Q: The target is DotN, a type IV secretion protein from Alphaproteobacteria. Its sequence: MAYLRISPGISGLSDAGRILSADVHTPQEAMRQKVLERDQHTCRYCGFQSRKYQEVNYIGKQGQSGNADDYACACTFCHQCFHLERVERMQSGAVIWLPEIGQAALHHICRAIYVARISQGPMADAARDALESLLQRKEEAQRRLGTDSPRILATVLQDFLEAKEYRERAGKLKGFRVLPLDRRIIKEGDLEFNQFPQILAYWRSKDGPFGDVPPRRWVNMFYDLRAELNGKKSPPVSE

The starting 67-residue minibinder: MSFKDLFEDVSEEELFEILQELLDDPEFFELFKKKVKKYIGKKPYGSFWFFIYFVEALILPKILKKK

Modelled complex:
């Protein structure tokens, strides 16, 4: 299945720059479930499959809620790229200069970083080093774009581009990424809470997206391949 | 909520040694990915896919340090 392209944008405009009705972003629960099941809970932008915490992103052309074909399953990291005006308040992302790595690949890398970072030991230390190298790229975004703020970028996209320029924004923003952060601040009425810890706890669980392949199986395949290429037998892994 | 919940009986030390070997031998790494992908199919989920993306995270400090 070919993945949909990620073009950073704002909630109020379609990919083509058409003004969207506000209600397109809150489809009825039945429609939401139909889209998630159709897409097998798999993000159509990056391929991340997760039974929980996926979003439904509007992809229709008419700017109105229609049917399931107007929507695609999207993970939280991909979904926020289309809602830049929300990202800074949610503390869920920053703009970085990272031409070396595509947006979808960055999302997979960041999930691995955040899962590993809350452990203790050399893998957690390496995850912290990797994250620091990504965060340092905010400075280059500031130099090249004038900002690392998703709110400021969203203001430019909303207020300073005509529809044609908006449609071409992917070319203008080539090499810039939305770096997903380890926070997701949600407001419900008067309450404000960080949703990311519970998402991360789910990702780390055996019922989550990373728990379905026993690790010993692919670790044994590593040793088998090494022995095959070296002409030496790998030691059996104790169990 | 420990890291060991995902990796069961595979220790962090064993994983880190595998990481280092894969980083030192890109051709072997590509062969290993193909071997495991054939076993688990096309969808990139489970502990293996976490590990693969984590290996890609490990090279970032070297790649991004070079201007």
């Amino acid at each position: 299945m070919a993945y949909l392209r990620i073009s950073p944008g704002i909630s109020g405009l379609s990919d083509a720059g058409r003004i969207l009705s506000a209600d397109v972003h809150t489809p009825q629960e039945a429609m939401r479930q139909k889209v998630l099941e159709r897409d097998q809970h798999t993000c159509r932008y990056c391929g991340f499959q997760s039974r929980k915490y996926q979003e439904v992103n509007y992809i229709g052309k008419q700017g109105q809620s229609g049917n399931a074909d107007d929507y695609a399953c999207a993970c939280t990291f991909c979904h926020q790229c289309f809602h830049l005006e929300r990202v800074e308040r949610m503390q869920s992302g920053a703009v970085i200069w990272l031409p070396e790595i595509g947006q979808a690949a960055l999302h997979h890398i960041c999930r691995a970083i955040y899962v590993a970072r809350i452990s203790q030991g050399p893998m957690a230390d390496a995850a912290r080093d990797a994250l620091e190298s990504l965060l340092q790229r905010k400075e280059e975004a500031q130099r090249r774009l004038g900002t690392d703020s998703p709110r400021i970028l969203a203001t430019v996209l909303q207020d300073f581009l005509e529809a044609k320029e908006y449609r071409e924004r992917a070319g203008k923003l080539k090499g810039f990424r939305v770096l997903p952060l380890d926070r997701r601040i949600i407001k419900e009425g008067d309450l404000e809470f960080n949703q990311f810890p519970q998402i991360l706890a789910y990702w780390r669980s055996k019922d989550g997206p990373f728990g379905d392949v026993p690790p010993r199986r692919w670790v044994n395949m590593f040793y088998d391949l090494r022995a095959e290429l070296n002409g030496k037998k790998s030691p059996p892994v104790s169990e | 909520m420990s890291f060991k919940d995902l990796f069961e009986d595979v220790s962090e030390e064993e994983l880190f040694e595998i990481l280092q070997e894969l980083l030192d031998d890109p051709e072997f790494f590509e062969l290993f990915k193909k071997k495991v992908k054939k076993y688990i199919g096309k969808k990139p989920y489970g502990s293996f896919w976490f590990f693969i993306y984590f290996v890609e995270a490990l090279i970032l400090p070297k790649i991004l340090k070079k201007k």

Where does it sit?

A: On a mostly helical site spanning roughly target residues 98–137 and 203–229. All structures and binding changes here come from computation, not measurement. Each candidate edits the parent, the best binder so far, and is compared with it.

Q: What do E8→G, G46→A and L58→P do?

A: In the parent, E8 forms a salt bridge with target K206, G46 shares a backbone hydrogen bond with target P209, and L58 touches target A126. Computed binding goes down sharply, and no reliable pose emerges. Proline probably disrupts the binder's third helix, though the other edits may contribute.

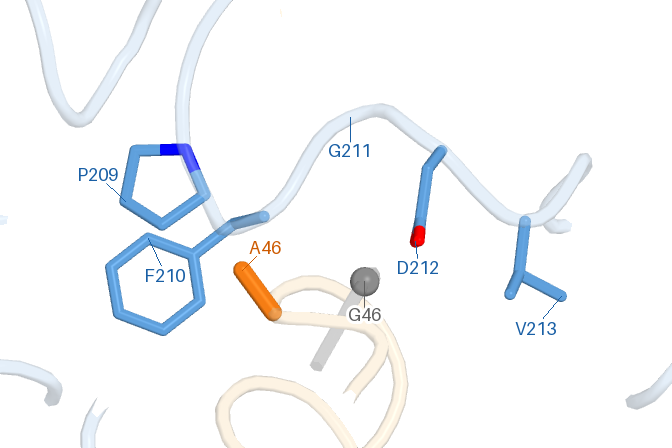
G46→A overlaid on the parent's pose near target P209 and F210, with the old side chain gray, the new orange and target residues blue. Each close-up shows one of several predicted models, with close polar atoms joined by dashes; some don't hold up in repeat predictions, and the text doesn't count them.

Q: How about L6→Q, K35→I and Y45→F?

A: L6 rests on target R204 and F210, K35 on target M221 and L225, and Y45 hydrogen-bonds to the target backbone at G47 and F48. Computed binding goes far down. The binder shifts: I35 and F45 find hydrophobic partners, but Q6 holds no lasting contact. Losing the leucine's packing or the tyrosine's hydroxyl could be responsible.

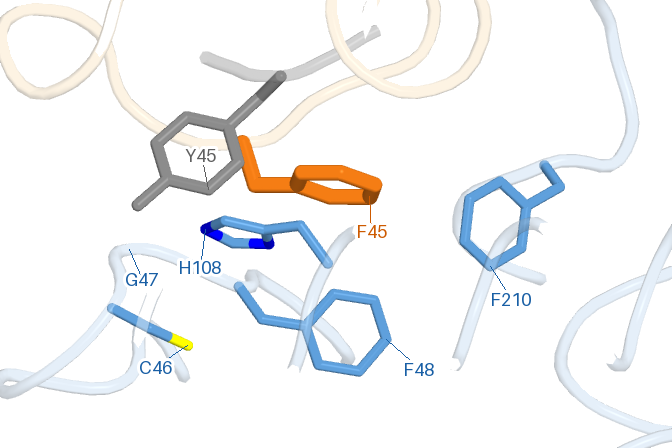
Y45→F near target G47, F48 and H108, with the parent overlaid on the new pose.

Q: And F3→L alone?

A: F3, in the opening loop, touches target A116, S119 and M123. Computed binding holds level, so the parent stays. Leucine meets target V115 and A116, apparently an adequate substitute.

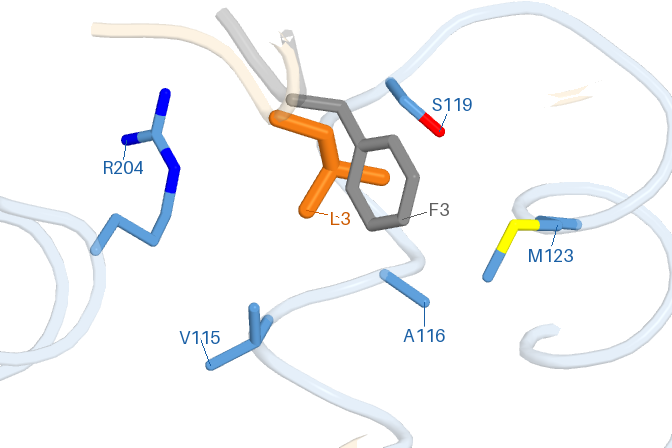
F3→L beside target V115, A116 and M123.

Q: What does F28→L do in the second helix?

A: F28 lies against target F222, L225, R226 and L229. Computed binding goes up, and this candidate becomes the parent. Leucine keeps target F222 and L225, while binder L31 picks up target L229. A smaller hydrophobic side chain may let the helices settle together better.

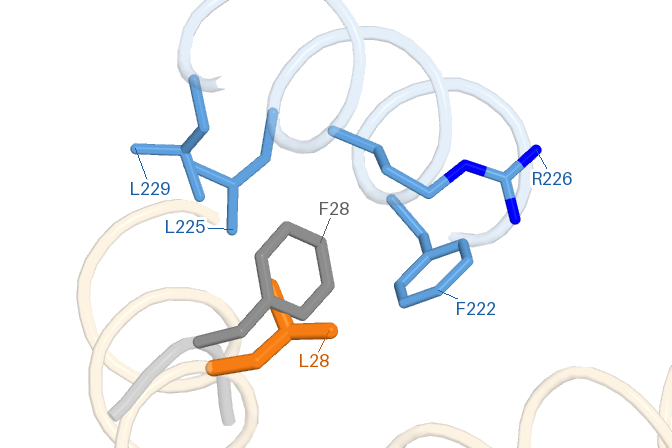
F28→L beside target F222, L225, R226 and L229.

Q: What about I18→L, V36→L and A57→V?

A: I18 touches target V219 and F222, V36 target W218 and M221, and A57 target I113. Computed binding goes down. All three keep their partners, so their contacts don't explain it. Binder F32 does lose target W218, hinting that altered shapes disturb nearby packing.

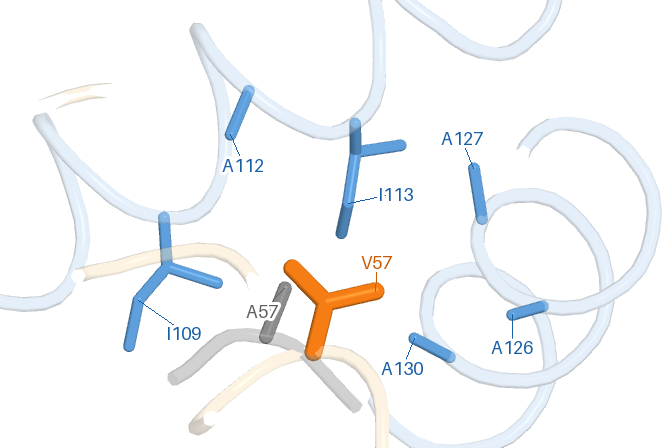
A57→V near target I109, I113 and A130.

Q: And L6→I, Y39→E and P61→D?

A: L6 contacts target R204 and F210, Y39 target M221, and P61 target A130 and S133. Computed binding goes up, so all three join L28 in the new parent. I6 adds a backbone hydrogen bond to target R204, E39 retains target M221, and D61 hydrogen-bonds to target S133. Removing proline may also steady the third helix, but no single edit can take the credit.

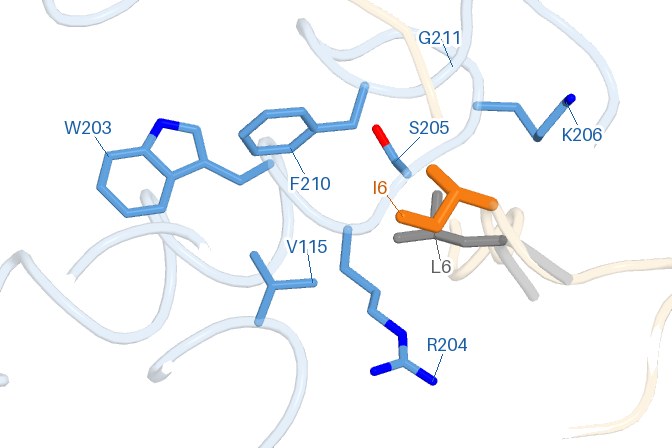
L6→I beside target R204, K206 and F210.

Q: What happens with S47→F, Y53→G and K67→Q?

A: S47 hydrogen-bonds to target W218 and the target backbone at F210 and V213. Y53 touches target H108, and K67 pairs with target E100. Here computed binding goes down. F47 rests on target P215 and W218, Q67 hydrogen-bonds to target E100, and G53 only grazes the surface. Glycine may cost both packing and helix stability.

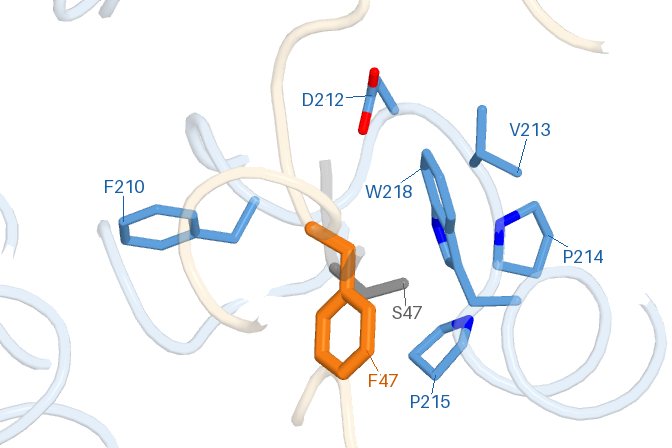
S47→F near target F210, D212, P215 and W218.

Q: Suppose S47→F comes with K4→S and I40→E?

A: Besides S47's bonds, the parent has K4 bonded backbone to backbone with target K206, and I40 against target V213 and M221. Computed binding again goes down. S4 loses its hold, F47 replaces hydrogen bonds with packing, and E40 forms a salt bridge with target R217, perhaps a poor trade for hydrophobic contact.

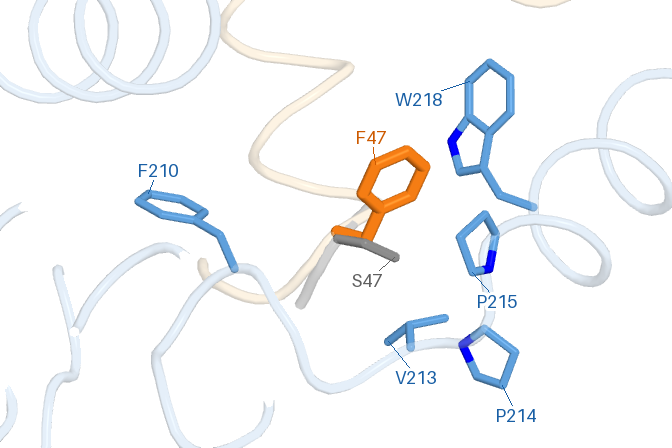
S47→F near target V213, P215 and W218.

Q: And K67→Q by itself?

A: K67, the binder's terminal residue, has that salt bridge to target E100. Computed binding is essentially unchanged. Glutamine hydrogen-bonds to target E100 and R137, which may compensate.

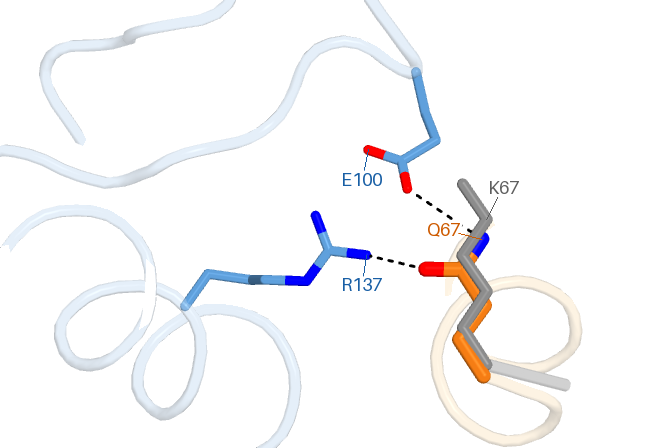
K67→Q beside target E100 and R137.

Q: What about K43→I?

A: This loop lysine only brushes target D212. Computed binding stays about level. Isoleucine finds no regular partner, suggesting the position contributes little.

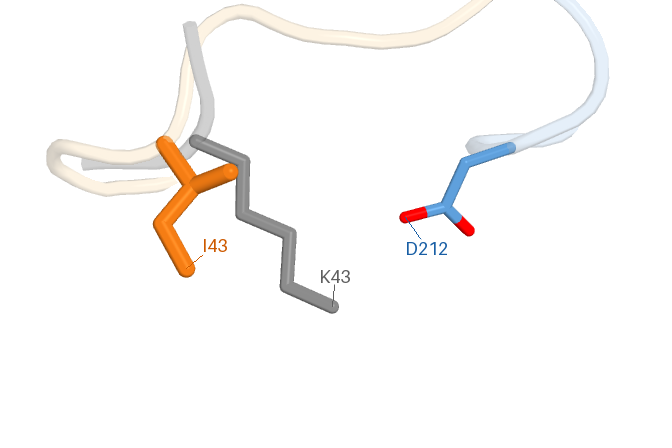
K43→I near target D212.

Q: What does S47→F do alone?

A: The serine, starting the third helix, bonds to target F210, V213 and W218. Computed binding hardly moves, and the parent keeps serine. Phenylalanine retains the backbone bond to target F210 and leans on target W218, perhaps offsetting the lost bonds. This points to its companion edits in the earlier losses, especially Y53→G, since K67→Q is also neutral alone.

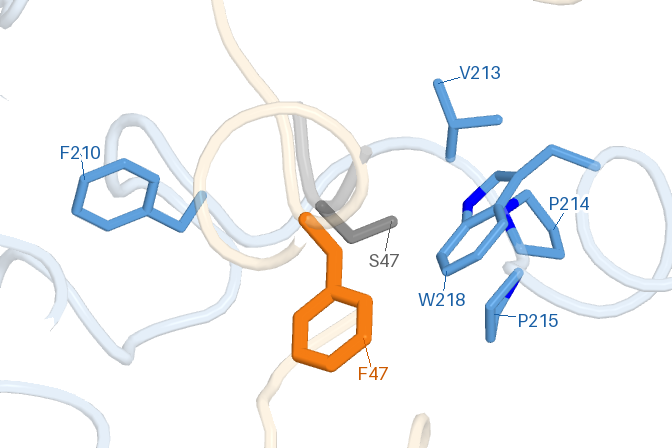
S47→F beside target F210 and W218.

Q: How do E12→R, E56→L and A57→L fare?

A: E12 pairs with target R204 and contacts target S119 and M123. E56 and A57 touch target I109, with A57 also against target I113. Computed binding goes down steeply, leaving no trustworthy pose. Arginine might repel target R204, or L57 might crowd the target helix.

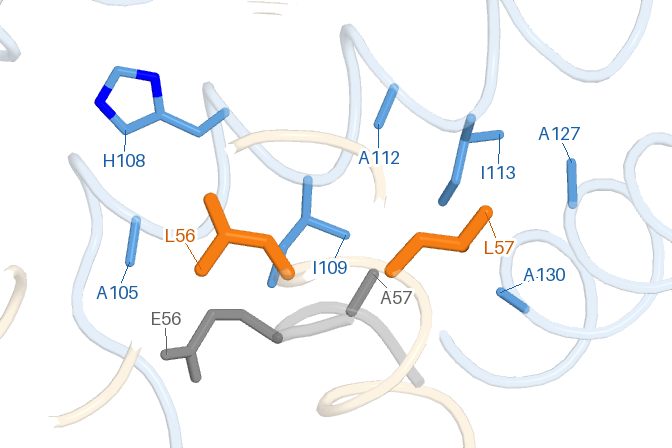
A57→L and E56→L near target I109 and I113.

Q: And E12→A alone?

A: That removes the first-helix glutamate bonded to target S119 and R204. Computed binding remains much the same. Alanine merely skims target M123, so those polar bonds appear dispensable.

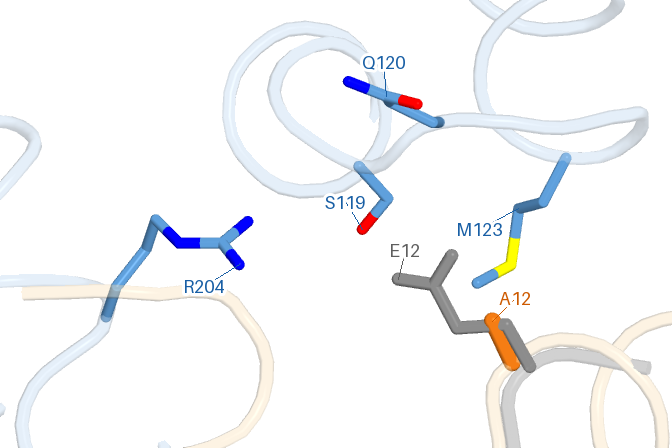
E12→A near target S119, M123 and R204.

Q: What about S47→Y, D61→S and K65→R?

A: S47 bonds to target F210, V213 and W218, D61 bonds to target S133, and K65 scarcely reaches target D129 and S133. Together they send computed binding down. R65 bonds to the backbone of target D129, but Y47 loses target W218 and S61 loses target S133. Either loss could matter.

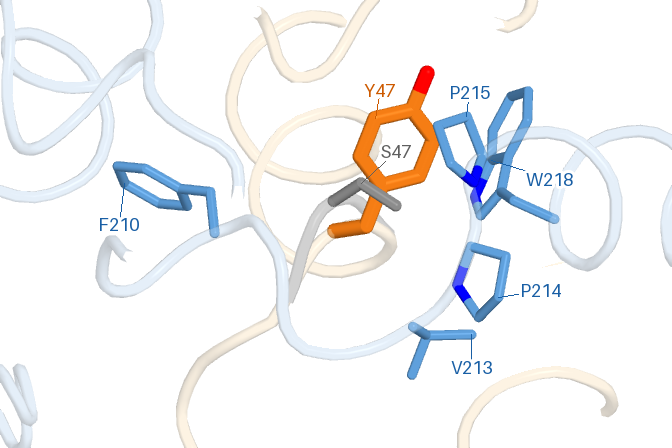
S47→Y near target F210, P215 and W218.

Q: And L31→F, A57→W and L64→K?

A: L31 touches target L229, A57 target I109 and I113, and L64 target L98, E100 and S133. Computed binding goes down. F31 moves to target L225, and W57 spreads toward target L98 and L134 while losing target I113. K64 pairs with target E100 but sits near the positive target R137. Repulsion or awkward bulk may outweigh the added contacts.

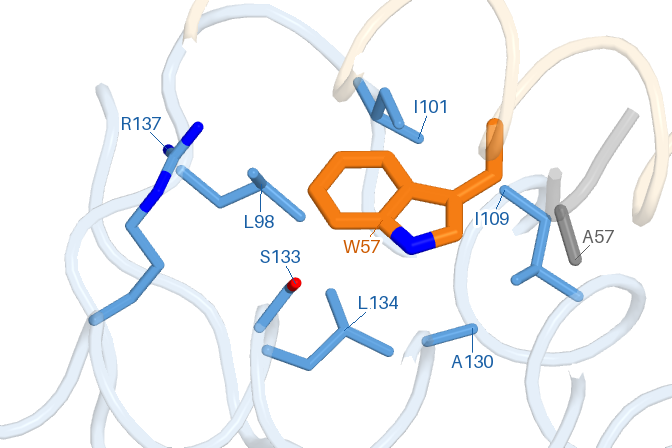
A57→W among target L98, I109, L134 and R137.

Q: What does D61→N do?

A: D61 rests on target A130 and bonds to target S133. Computed binding holds steady. Asparagine keeps both and adds a hydrogen bond to target D129, so the negative charge seems unnecessary.

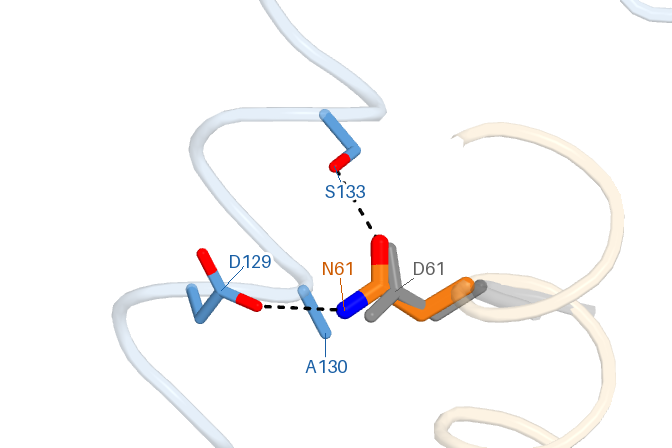
D61→N beside target D129, A130 and S133.

Q: How about D5→N, E56→F and A57→R?

A: D5 forms a salt bridge with target R204, while E56 and A57 cover target I109 and I113. Computed binding goes down heavily. N5 still touches target R204 without the bridge, and neither F56 nor R57 keeps a stable contact. A long, charged arginine probably suits that hydrophobic patch poorly, though its effect isn't isolated.

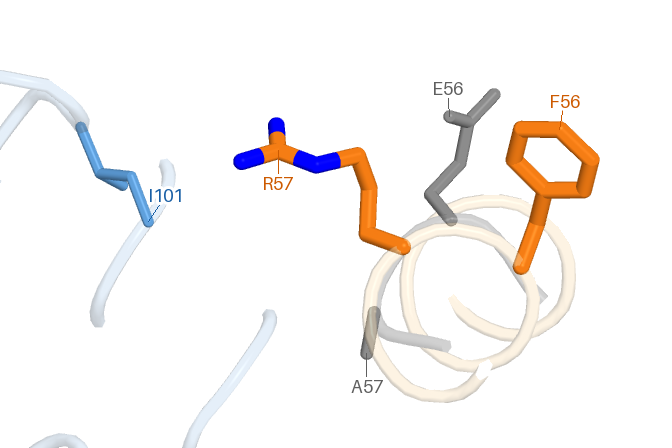
A57→R and E56→F with target I101, the parent overlaid on the new pose.

Q: Which design comes out best overall?

A: The one carrying L6→I, F28→L, Y39→E and P61→D, with a confidently modelled interface and computed binding above the start's. Its sequence: MSFKDIFEDVSEEELFEILQELLDDPELFELFKKKVKKEIGKKPYGSFWFFIYFVEALILDKILKKK

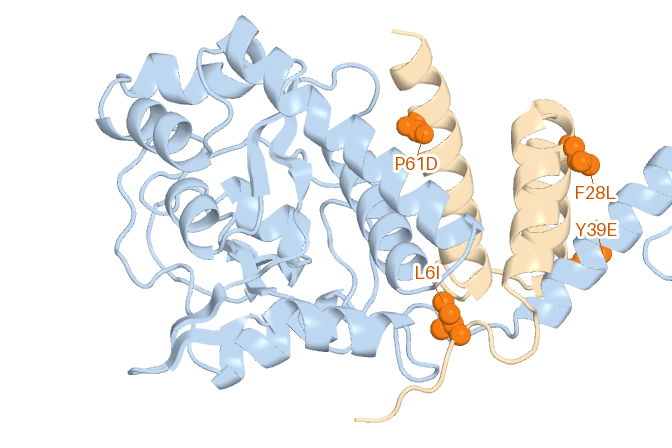
The final complex, with the target pale blue, the binder pale orange and side chains that differ from the start as orange spheres.

Q: So what does this target want from a binder?

A: The predictions favor hydrophobic cover on two patches. Binder L15, I18, L28, F32, V36, F48 and F51 cover the target helix bearing W218, F222 and L225, with leucine preferred over phenylalanine at 28. Binder F50, F54 and A57 meet the target surface around I113, A116 and M123.

At the edges, they favor a hydrophobic binder residue 6 against target R204 and F210, and aspartate or asparagine at 61 bonding to target S133. Binder positions 3, 12, 43, 47 and 67 each tolerate the single edit tried.

The cautions come from combined edits, so they are less certain. The predictions favor keeping binder 57 small, since every candidate enlarging it loses ground, and avoiding proline at 58, glycine at 53 and charges in place of I40 or L64.